Target, a thioredoxin domain-containing protein from Bacteria (possibly one domain of it): MFEGFKEVTDKDFYKAVMMNPKPSVVVFTDPNNPANEQIKPILEKYQKLYGDKIDFFYMDVTKNTSFEDFGIFNFPAILYFRDTMELDRHDFIPTEEMVEQAIKRLLRMV
Starting binder, a nanobody numbered sequentially along the chain shown: QVQLQESGGGLVQAGGSLRLSCAASGNPYYTKAMGWYRQAPGKEREFVAAIFRGGYTFYADSVKGRFTISRDNAKNTVYLQMNSLKPEDTAVYYCASRAGQYWGQGTQVTVSS

The predicted pose of the binder on its target:
């Protein structure tokens, strides 16, 4: 679990993310994947900084199948959505600079 | 890899209708979420409609009630039925998969007054 993130499931993903008037960041992962610890501090930092302007979610890929719509084959994966469009993805462990750039694109700051 | 081919564009008078088709070929894992986007000259590409697994559909406010997205899974083809067309709908329409990660070449729709 990522601090400050809301869990989404197959039941509510499309309404929460695709119909969301705000931009979204969604982490798709197995909660038990040790690689989650590498992205957690970076993503929680940006949730604290921008959580009023961006909604942050995670999805447990062991319990859901909605992530298949986006062709995700490596976990954890971070997808960035605005206006029903995926603007960026990191299906590898990103640097903080990569996450910052994706966040800035979501907010139209670059 | 995936290939997306749009068809069905053309010239139509305001108030008329067109149906766009998007035939997908290649790896079917890339075509589970499909959508339509459009770009008018000098403007940014914009979202029009999308269809996801389970039949969930979404529309831009500017086309809601006039356009309908559908799919035929057996033909691996997505459709956009466009009714009550307006000159403002003039654009190149692009089929896309994975919420905009893969694109077709586009088909021109021109709506004359």
């Amino acid at each position: 679990m990522f601090e400050g993130f809301k869990e989404v499931t197959d039941k509510d993903f499309y309404k929460a993310v695709m119909m969301n008037p705000k931009p979204s960041v969604v982490v798709f992962t197995d909660p038990n994947n040790p690689a989650n610890e590498q992205i957690k501090p970076i993503l929680e930092k940006y949730q604290k900084l921008y959580g009023d302007k961006i909604d942050f979610f995670y999805m447990d890929v062991t319990k859901n199948t909605s992530f298949e719509d986006f062709g995700i084959f490596n976990f954890p994966a971070i997808l960035y959505f605005r206006d029903t469009m995926e603007l960026d993805r990191h299906d590898f462990i990103p640097t903080e600079e990569m996450v910052e750039q994706a966040i800035k694109r979501l907010l139209r700051m670059v | 890899q995936v290939q997306l081919q749009e068809s069905g564009g053309g010239l139509v008078q305001a108030g008329g209708s067109l149906r766009l088709s998007c035939a997908a070929s290649g790896n079917p894992y890339y075509t589970k979420a499909m959508g339509w986007y459009r770009q008018a000259p000098g403007k940014e590409r914009e979202f029009v409609a999308a269809i996801f697994r389970g039949g969930y559909t979404f529309y831009a406010d500017s086309v809601k009630g006039r356009f309908t997205i559908s799919r035929d899974n057996a033909k691996n083809t997505v459709y956009l039925q466009m009714n009550s067309l307006k000159p403002e709908d003039t654009a190149v329409y692009y089929c896309a998969s994975r919420a905009g990660q893969y694109w077709g070449q586009g088909t021109q729709v021109t709506v004359s007054s």

No binding was measured for anything described here; the structures and every effect on binding are computed predictions.

## Variant 1: R53W + Y56S + A99T

Two swaps fell in CDR2 and one in CDR3. In the starting design, the binder's Arg53 formed a salt bridge with the target's Glu68 and packed on Asp69, Tyr56 packed on Tyr14, and Ala99 sat against Phe70. Predicted call: worse, by a wide margin, so the starting design remained the running best. The model could not place this variant with confidence, so there are no new contacts to compare. Losing Arg53's positive charge opposite an acidic patch may have contributed, but the three swaps cannot be separated.

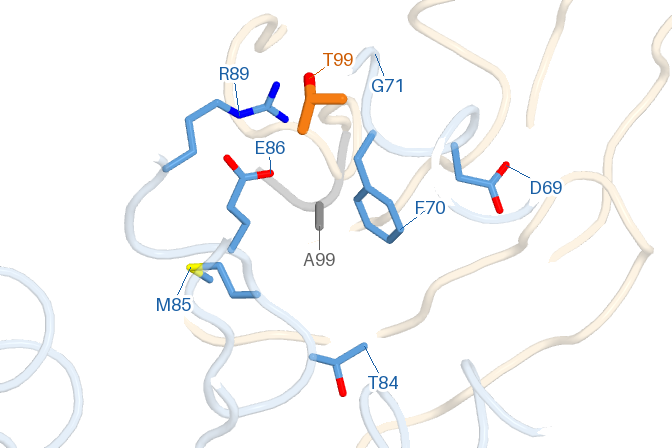
A99T, with the old side chain in gray, the new one in orange and target residues, including Phe70 and Glu86, in blue; the variant is laid onto the earlier design's pose. The close-ups each come from a single predicted structure, whose polar contacts are dashed; a bond that most other predictions lack is treated as absent in the text.

## Variant 2: Y56L + R98H + A99N

Tyr56 and Ala99 changed again, now alongside Arg98 in CDR3. Arg98 packed on the target's Phe70 but lay close to Arg89, which carries the same charge. Summary: Y56L + R98H + A99N and predicted binding to the target; direction: downward. The running best stayed as it was. Again there was no trustworthy pose, so the contacts cannot explain the result or divide it among the swaps.

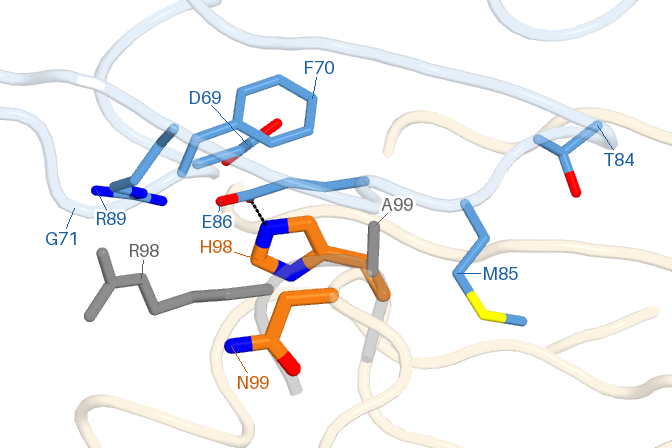
R98H and A99N, shown near the target's Phe70, Glu86 and Arg89.

## Variant 3: R98D

This single swap replaced Arg98, with its packing on Phe70 and its like-charged neighbor Arg89, with a negatively charged residue. After R98D, the binder was predicted to bind much more loosely, and it was set aside. No confident pose came out of the modelling. Asp98 would remove the clash of like charges, so relieving that clash was evidently not enough; a small, charged side chain may simply suit this mostly greasy surface poorly.

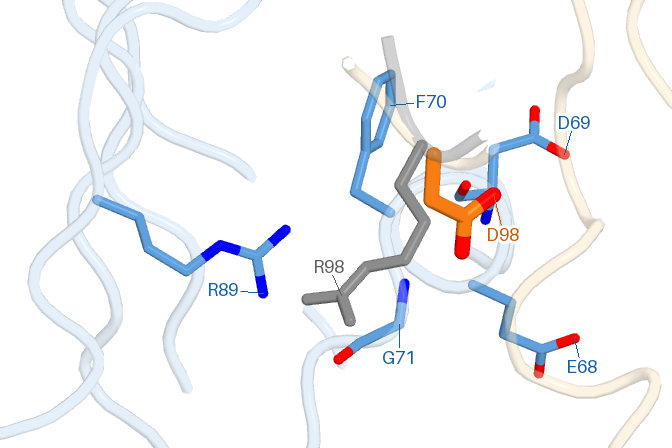
R98D, laid onto the earlier design's pose, with the target's Phe70 and Arg89 among the residues drawn.

## Variant 4: Y30N + K32R + R98M

Two swaps were in CDR1 and one in CDR3. Tyr30 had no steady contact with the target, Lys32 formed a salt bridge with Glu68, and Arg98 was the residue packed on Phe70 near Arg89. The Y30N + K32R + R98M variant was a keeper, predicted to bind the target far better, and it became the running best.

Met98 now packed on Met18, Thr84 and Met85, and its backbone hydrogen-bonded with that of Glu86 on a target strand. The side chain of Arg32 hydrogen-bonded to the backbone of Glu68 and packed on Asp69, while Asn30 still touched nothing steadily. An uncharged, greasy side chain at 98 probably suits the methionines better than arginine did, though the swaps were not tested apart.

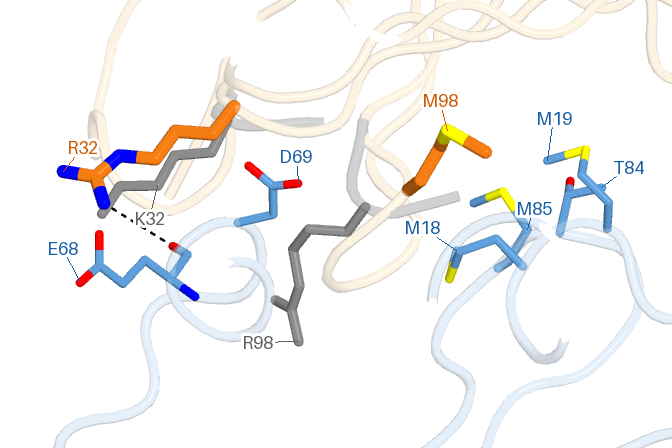
K32R and R98M near the target's Met18, Glu68, Asp69 and Met85, with the old binder laid onto the new pose.

## Variant 5: S97I

Ser97, in CDR3, only grazed the target's Met85. In the model, S97I left the binder far less sticky toward the target, and the running best was unchanged. Ile97 made no steady contact of its own. Elsewhere, Tyr29 lost its packing on Phe73 and Arg32 its hydrogen bond to the backbone of Glu68, although Ala33 gained contacts with Asp69. The bulkier side chain may have disturbed its surroundings, but the contacts do not show how.

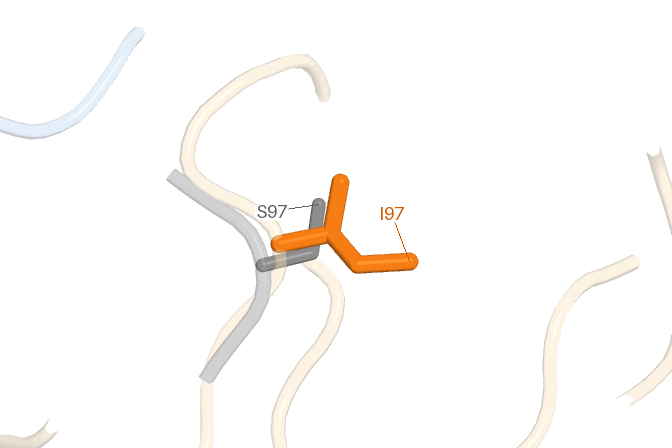
S97I in CDR3, where no target residue lies close enough to be drawn.

## Variant 6: F58L

Phe58, in CDR2, packed on Tyr14, Lys15 and Met19 of a target helix. The F58L form of the binder was predicted to grip the target more tightly, and it became the running best. Leu58 kept Tyr14 and Met19 and exchanged Lys15 for Met18. Two neighboring contacts disappeared: Phe52 with Met19, and Met98 with Met18. The smaller, still greasy side chain perhaps fits better among the methionines.

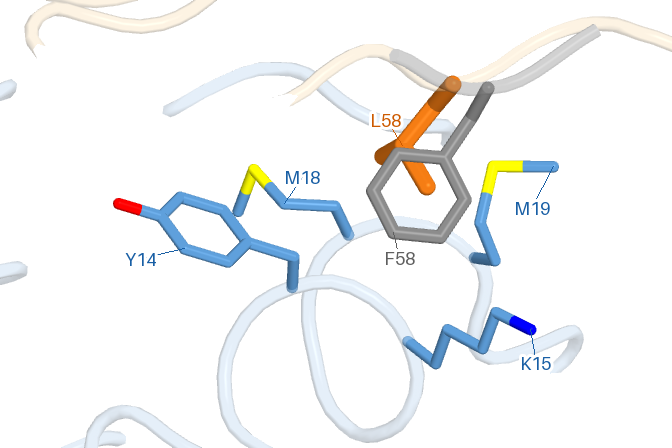
F58L against the target's Tyr14, Lys15, Met18 and Met19.

## Variant 7: R32K

Arg32, in CDR1, hydrogen-bonded through its side chain to the backbone of Glu68 and packed on Asp69. Predicted call: worse, so arginine stayed. Lys32 still packed on Asp69 but lost the hydrogen bond, while Arg53 gained packing on Asp69. Since both side chains are positively charged, the missing hydrogen bond is the likelier reason.

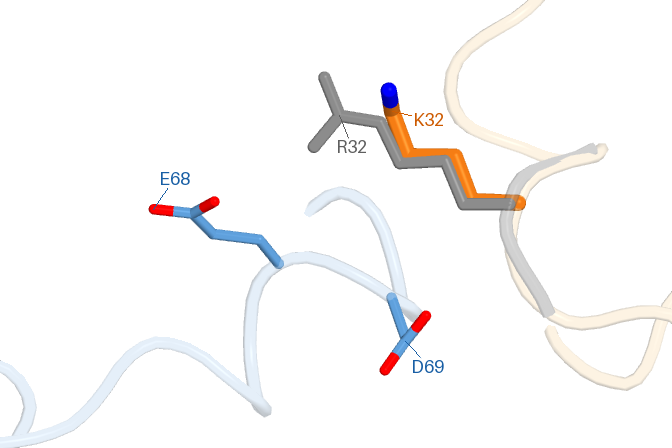
R32K beside the target's Glu68 and Asp69.

## Variant 8: R53K

Arg53, in CDR2, was heavily engaged: a salt bridge with Glu68 and packing on it, a side-chain hydrogen bond to the backbone of Thr65, and a hydrogen bond from its own backbone to Asp69. Summary: R53K and predicted binding to the target; direction: none. The running best was kept. Lys53 retained the salt bridge and the backbone hydrogen bond, but not the contact with Thr65 or the packing. The positive charge therefore seems to matter more than arginine's extra contacts.

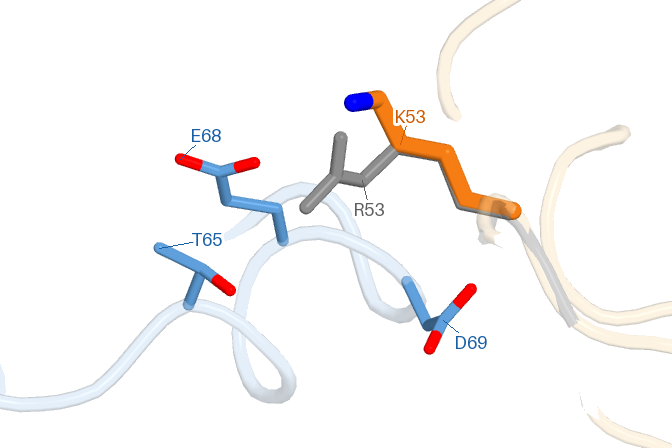
R53K facing the target's Thr65, Glu68 and Asp69.

## Variant 9: M98I

Met98 packed on Thr84 and paired backbone to backbone with Glu86. After M98I, the binder was predicted to bind more tightly, and this became the running best. Ile98 kept both contacts. Nearby, the side chain of Tyr37 now hydrogen-bonded to the backbones of Asp83 and Thr84 instead of Thr84's side chain, and the backbone of Gly100 gained a hydrogen bond to Glu86. As the residue's own contacts were unchanged, these neighboring bonds may account for the gain.

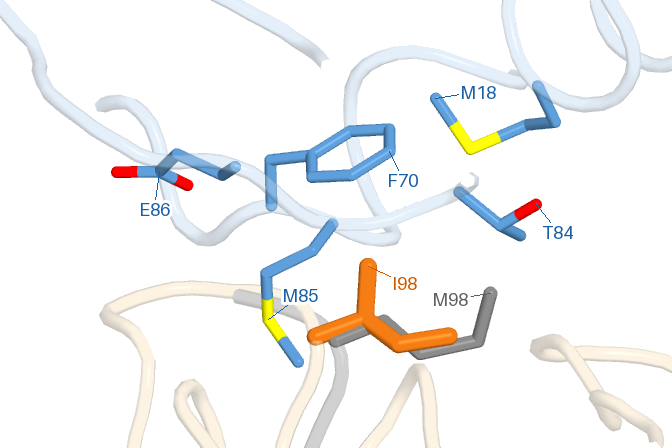
M98I near the target's Thr84, Met85 and Glu86.

## Variant 10: Y56Q

Tyr56, in CDR2, packed on the target's Tyr14. The Y56Q variant brought no predicted gain and no loss, so tyrosine was retained. Gln56 also packed on Tyr14, which suggests that an aromatic ring is not essential here.

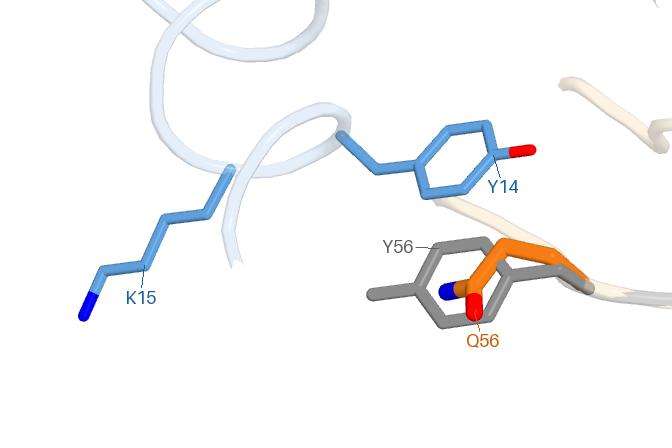
Y56Q beside the target's Tyr14 and Lys15.

## Variant 11: R53G + A99I + Q101G

Arg53 held its contacts with Thr65, Glu68 and Asp69; Ala99 packed on Phe70; and Gln101, in CDR3, packed on Met85 and Leu87. In the model, the three swaps together made the binder less sticky toward the target, and the running best stood. Gly53 and Gly101 merely grazed the surface, while Ile99 still packed on Phe70. Tyr29 gained a hydrogen bond to Arg89, but Ile98 lost Thr84 and Gly100 lost its bond to Glu86. Glycine has no side chain with which to replace the lost contacts, a likely part of the cause, though the shares are unknown.

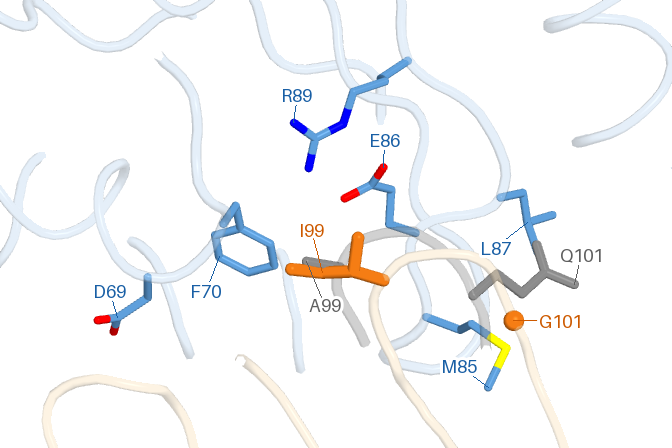
A99I and Q101G near the target's Phe70, Met85, Glu86 and Leu87.

## Variant 12: Y29R + R32K + A33N

All three swaps were in CDR1. Tyr29 packed on Phe73, Arg32 hydrogen-bonded to the backbone of Glu68 and packed on Asp69, and Ala33 only brushed Asp69. This form of the binder was predicted to grip the target much less tightly, and it was not carried forward. The whole pose shifted: Arg29 and Lys32 had no steady contact, and the Glu44 salt bridge with Arg108 was lost. Asn33 did gain a side-chain hydrogen bond to the backbone of Asp69. R32K alone had already looked worse, so it may explain part of this larger drop.

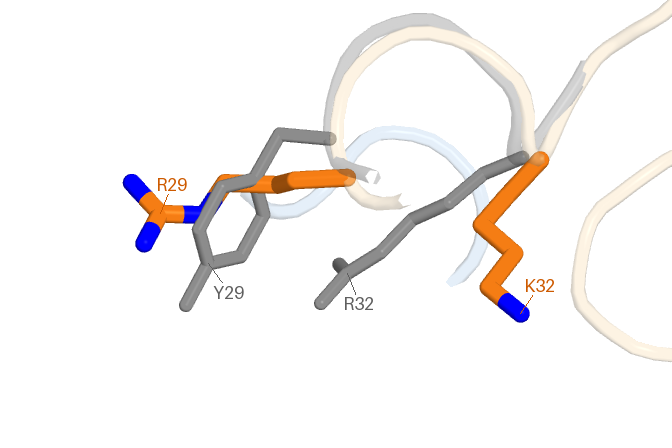
Y29R and R32K, with the old binder laid onto the new pose and no target residue close enough to be drawn.

## Variant 13: F52A

Phe52, in CDR2, packed on Tyr14, Met18 and Asp69. Predicted call: worse, and greatly so; phenylalanine stayed. Ala52 reached only Tyr14. Arg32 lost its hydrogen bond to Glu68's backbone, and the Glu44 salt bridge with Arg108 went too. The small side chain probably leaves too much of the greasy contact unfilled.

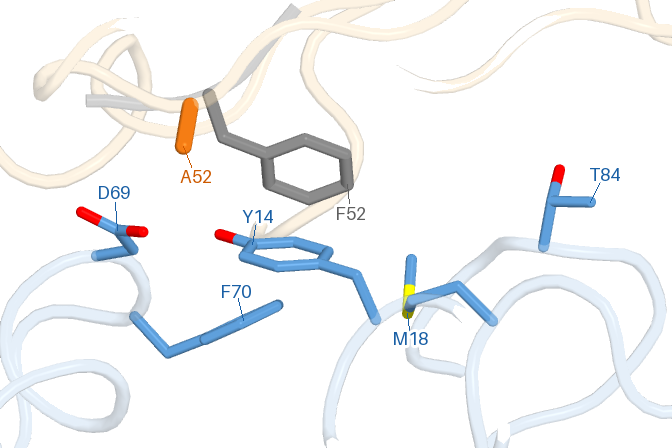
F52A near the target's Tyr14, Met18 and Asp69.

## Variant 14: A33K + F52R + I98N

Ala33 barely met Asp69, Phe52 packed on Tyr14, Met18 and Asp69, and Ile98 packed on Thr84 and paired with Glu86. Summary: A33K + F52R + I98N and predicted binding to the target; direction: steeply downward. The running best held. No reliable pose emerged. Putting charged and polar side chains in place of two greasy ones is a plausible cause, but the swaps were not separated.

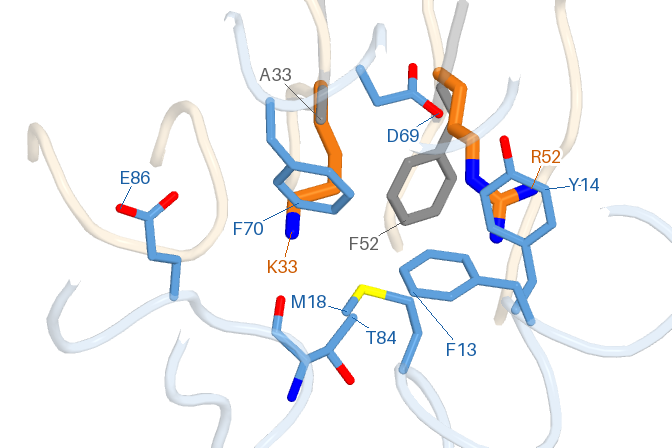
A33K and F52R, laid onto the earlier design's pose near the target's Tyr14, Met18 and Asp69.

## Variant 15: F52W

Here Phe52, with the same three partners, gave way to a larger aromatic residue. After F52W, the binder was predicted to bind far more loosely, and the swap was dropped. Trp52 kept all three partners and added Phe70, so its own contacts do not explain the loss. Elsewhere, Tyr37 lost its bond to Asp83, Glu44 its salt bridge with Arg108, and Arg53 its packing on Glu68. The extra bulk may have strained the surrounding fit.

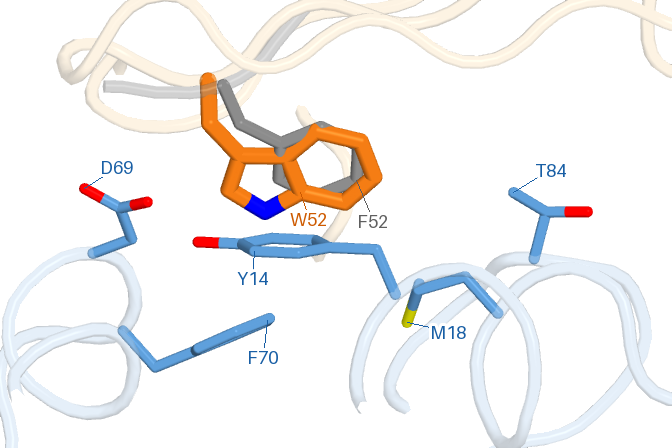
F52W near the target's Tyr14, Met18, Asp69 and Phe70.

## Variant 16: Y29I + S97E + A99I

Tyr29 packed on Phe73, Ser97 grazed Met85, and Ala99 packed on Phe70. This variant was a drop, predicted to bind the target far worse. Ile29 lost its steady contact, Glu97 still only grazed Met85, and Ile99 packed on both Phe70 and Glu86. Arg32 lost its contacts with Glu68 and Asp69, and Arg53 its salt bridge with Glu68. Those lost contacts with the acidic patch may matter most, but no single swap can be blamed.

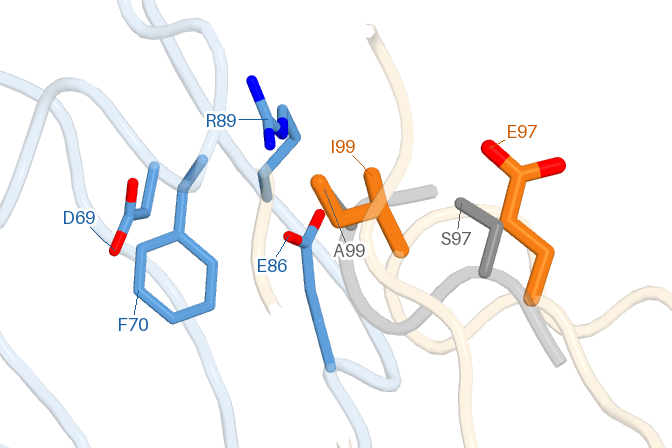
S97E and A99I near the target's Phe70, Glu86 and Arg89.

## The overall best

The best design was the one reached with M98I. It carries Y30N, K32R, F58L and R98I relative to the start, and is predicted to bind far better.

Final binder: QVQLQESGGGLVQAGGSLRLSCAASGNPYNTRAMGWYRQAPGKEREFVAAIFRGGYTLYADSVKGRFTISRDNAKNTVYLQMNSLKPEDTAVYYCASIAGQYWGQGTQVTVSS

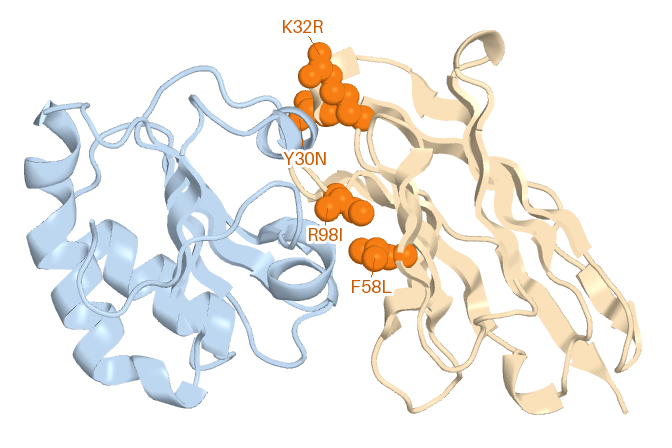
The whole final complex, with the target in pale blue, the binder in pale orange and the side chains that differ from the start as orange spheres.

## What this target wants from a binder

The predictions favor a greasy core flanked by positive charge. Position 52 is the most demanding: phenylalanine on Tyr14 and Met18 was preferred, and both a smaller and a larger replacement, each tested alone, cost a great deal. At 58, leucine was favored over phenylalanine against the same helix.

At 98, beside Thr84 and Glu86, the predictions favor an uncharged, greasy residue, with isoleucine ahead of methionine. Aspartate did badly there alone; histidine and asparagine appeared only in losing combinations.

Facing Glu68 and Asp69, arginine was preferred at 32, while at 53 either arginine or lysine served. Removing the positive charge at 53 coincided with losses, but always alongside other swaps.

Position 56 tolerated glutamine in place of tyrosine. Position 97 is best left as serine, since isoleucine alone was costly. Keeping Tyr29, Ala33, Ala99 and Gln101 is the cautious choice: changes there appeared only in losing groups, so their separate effects remain unknown.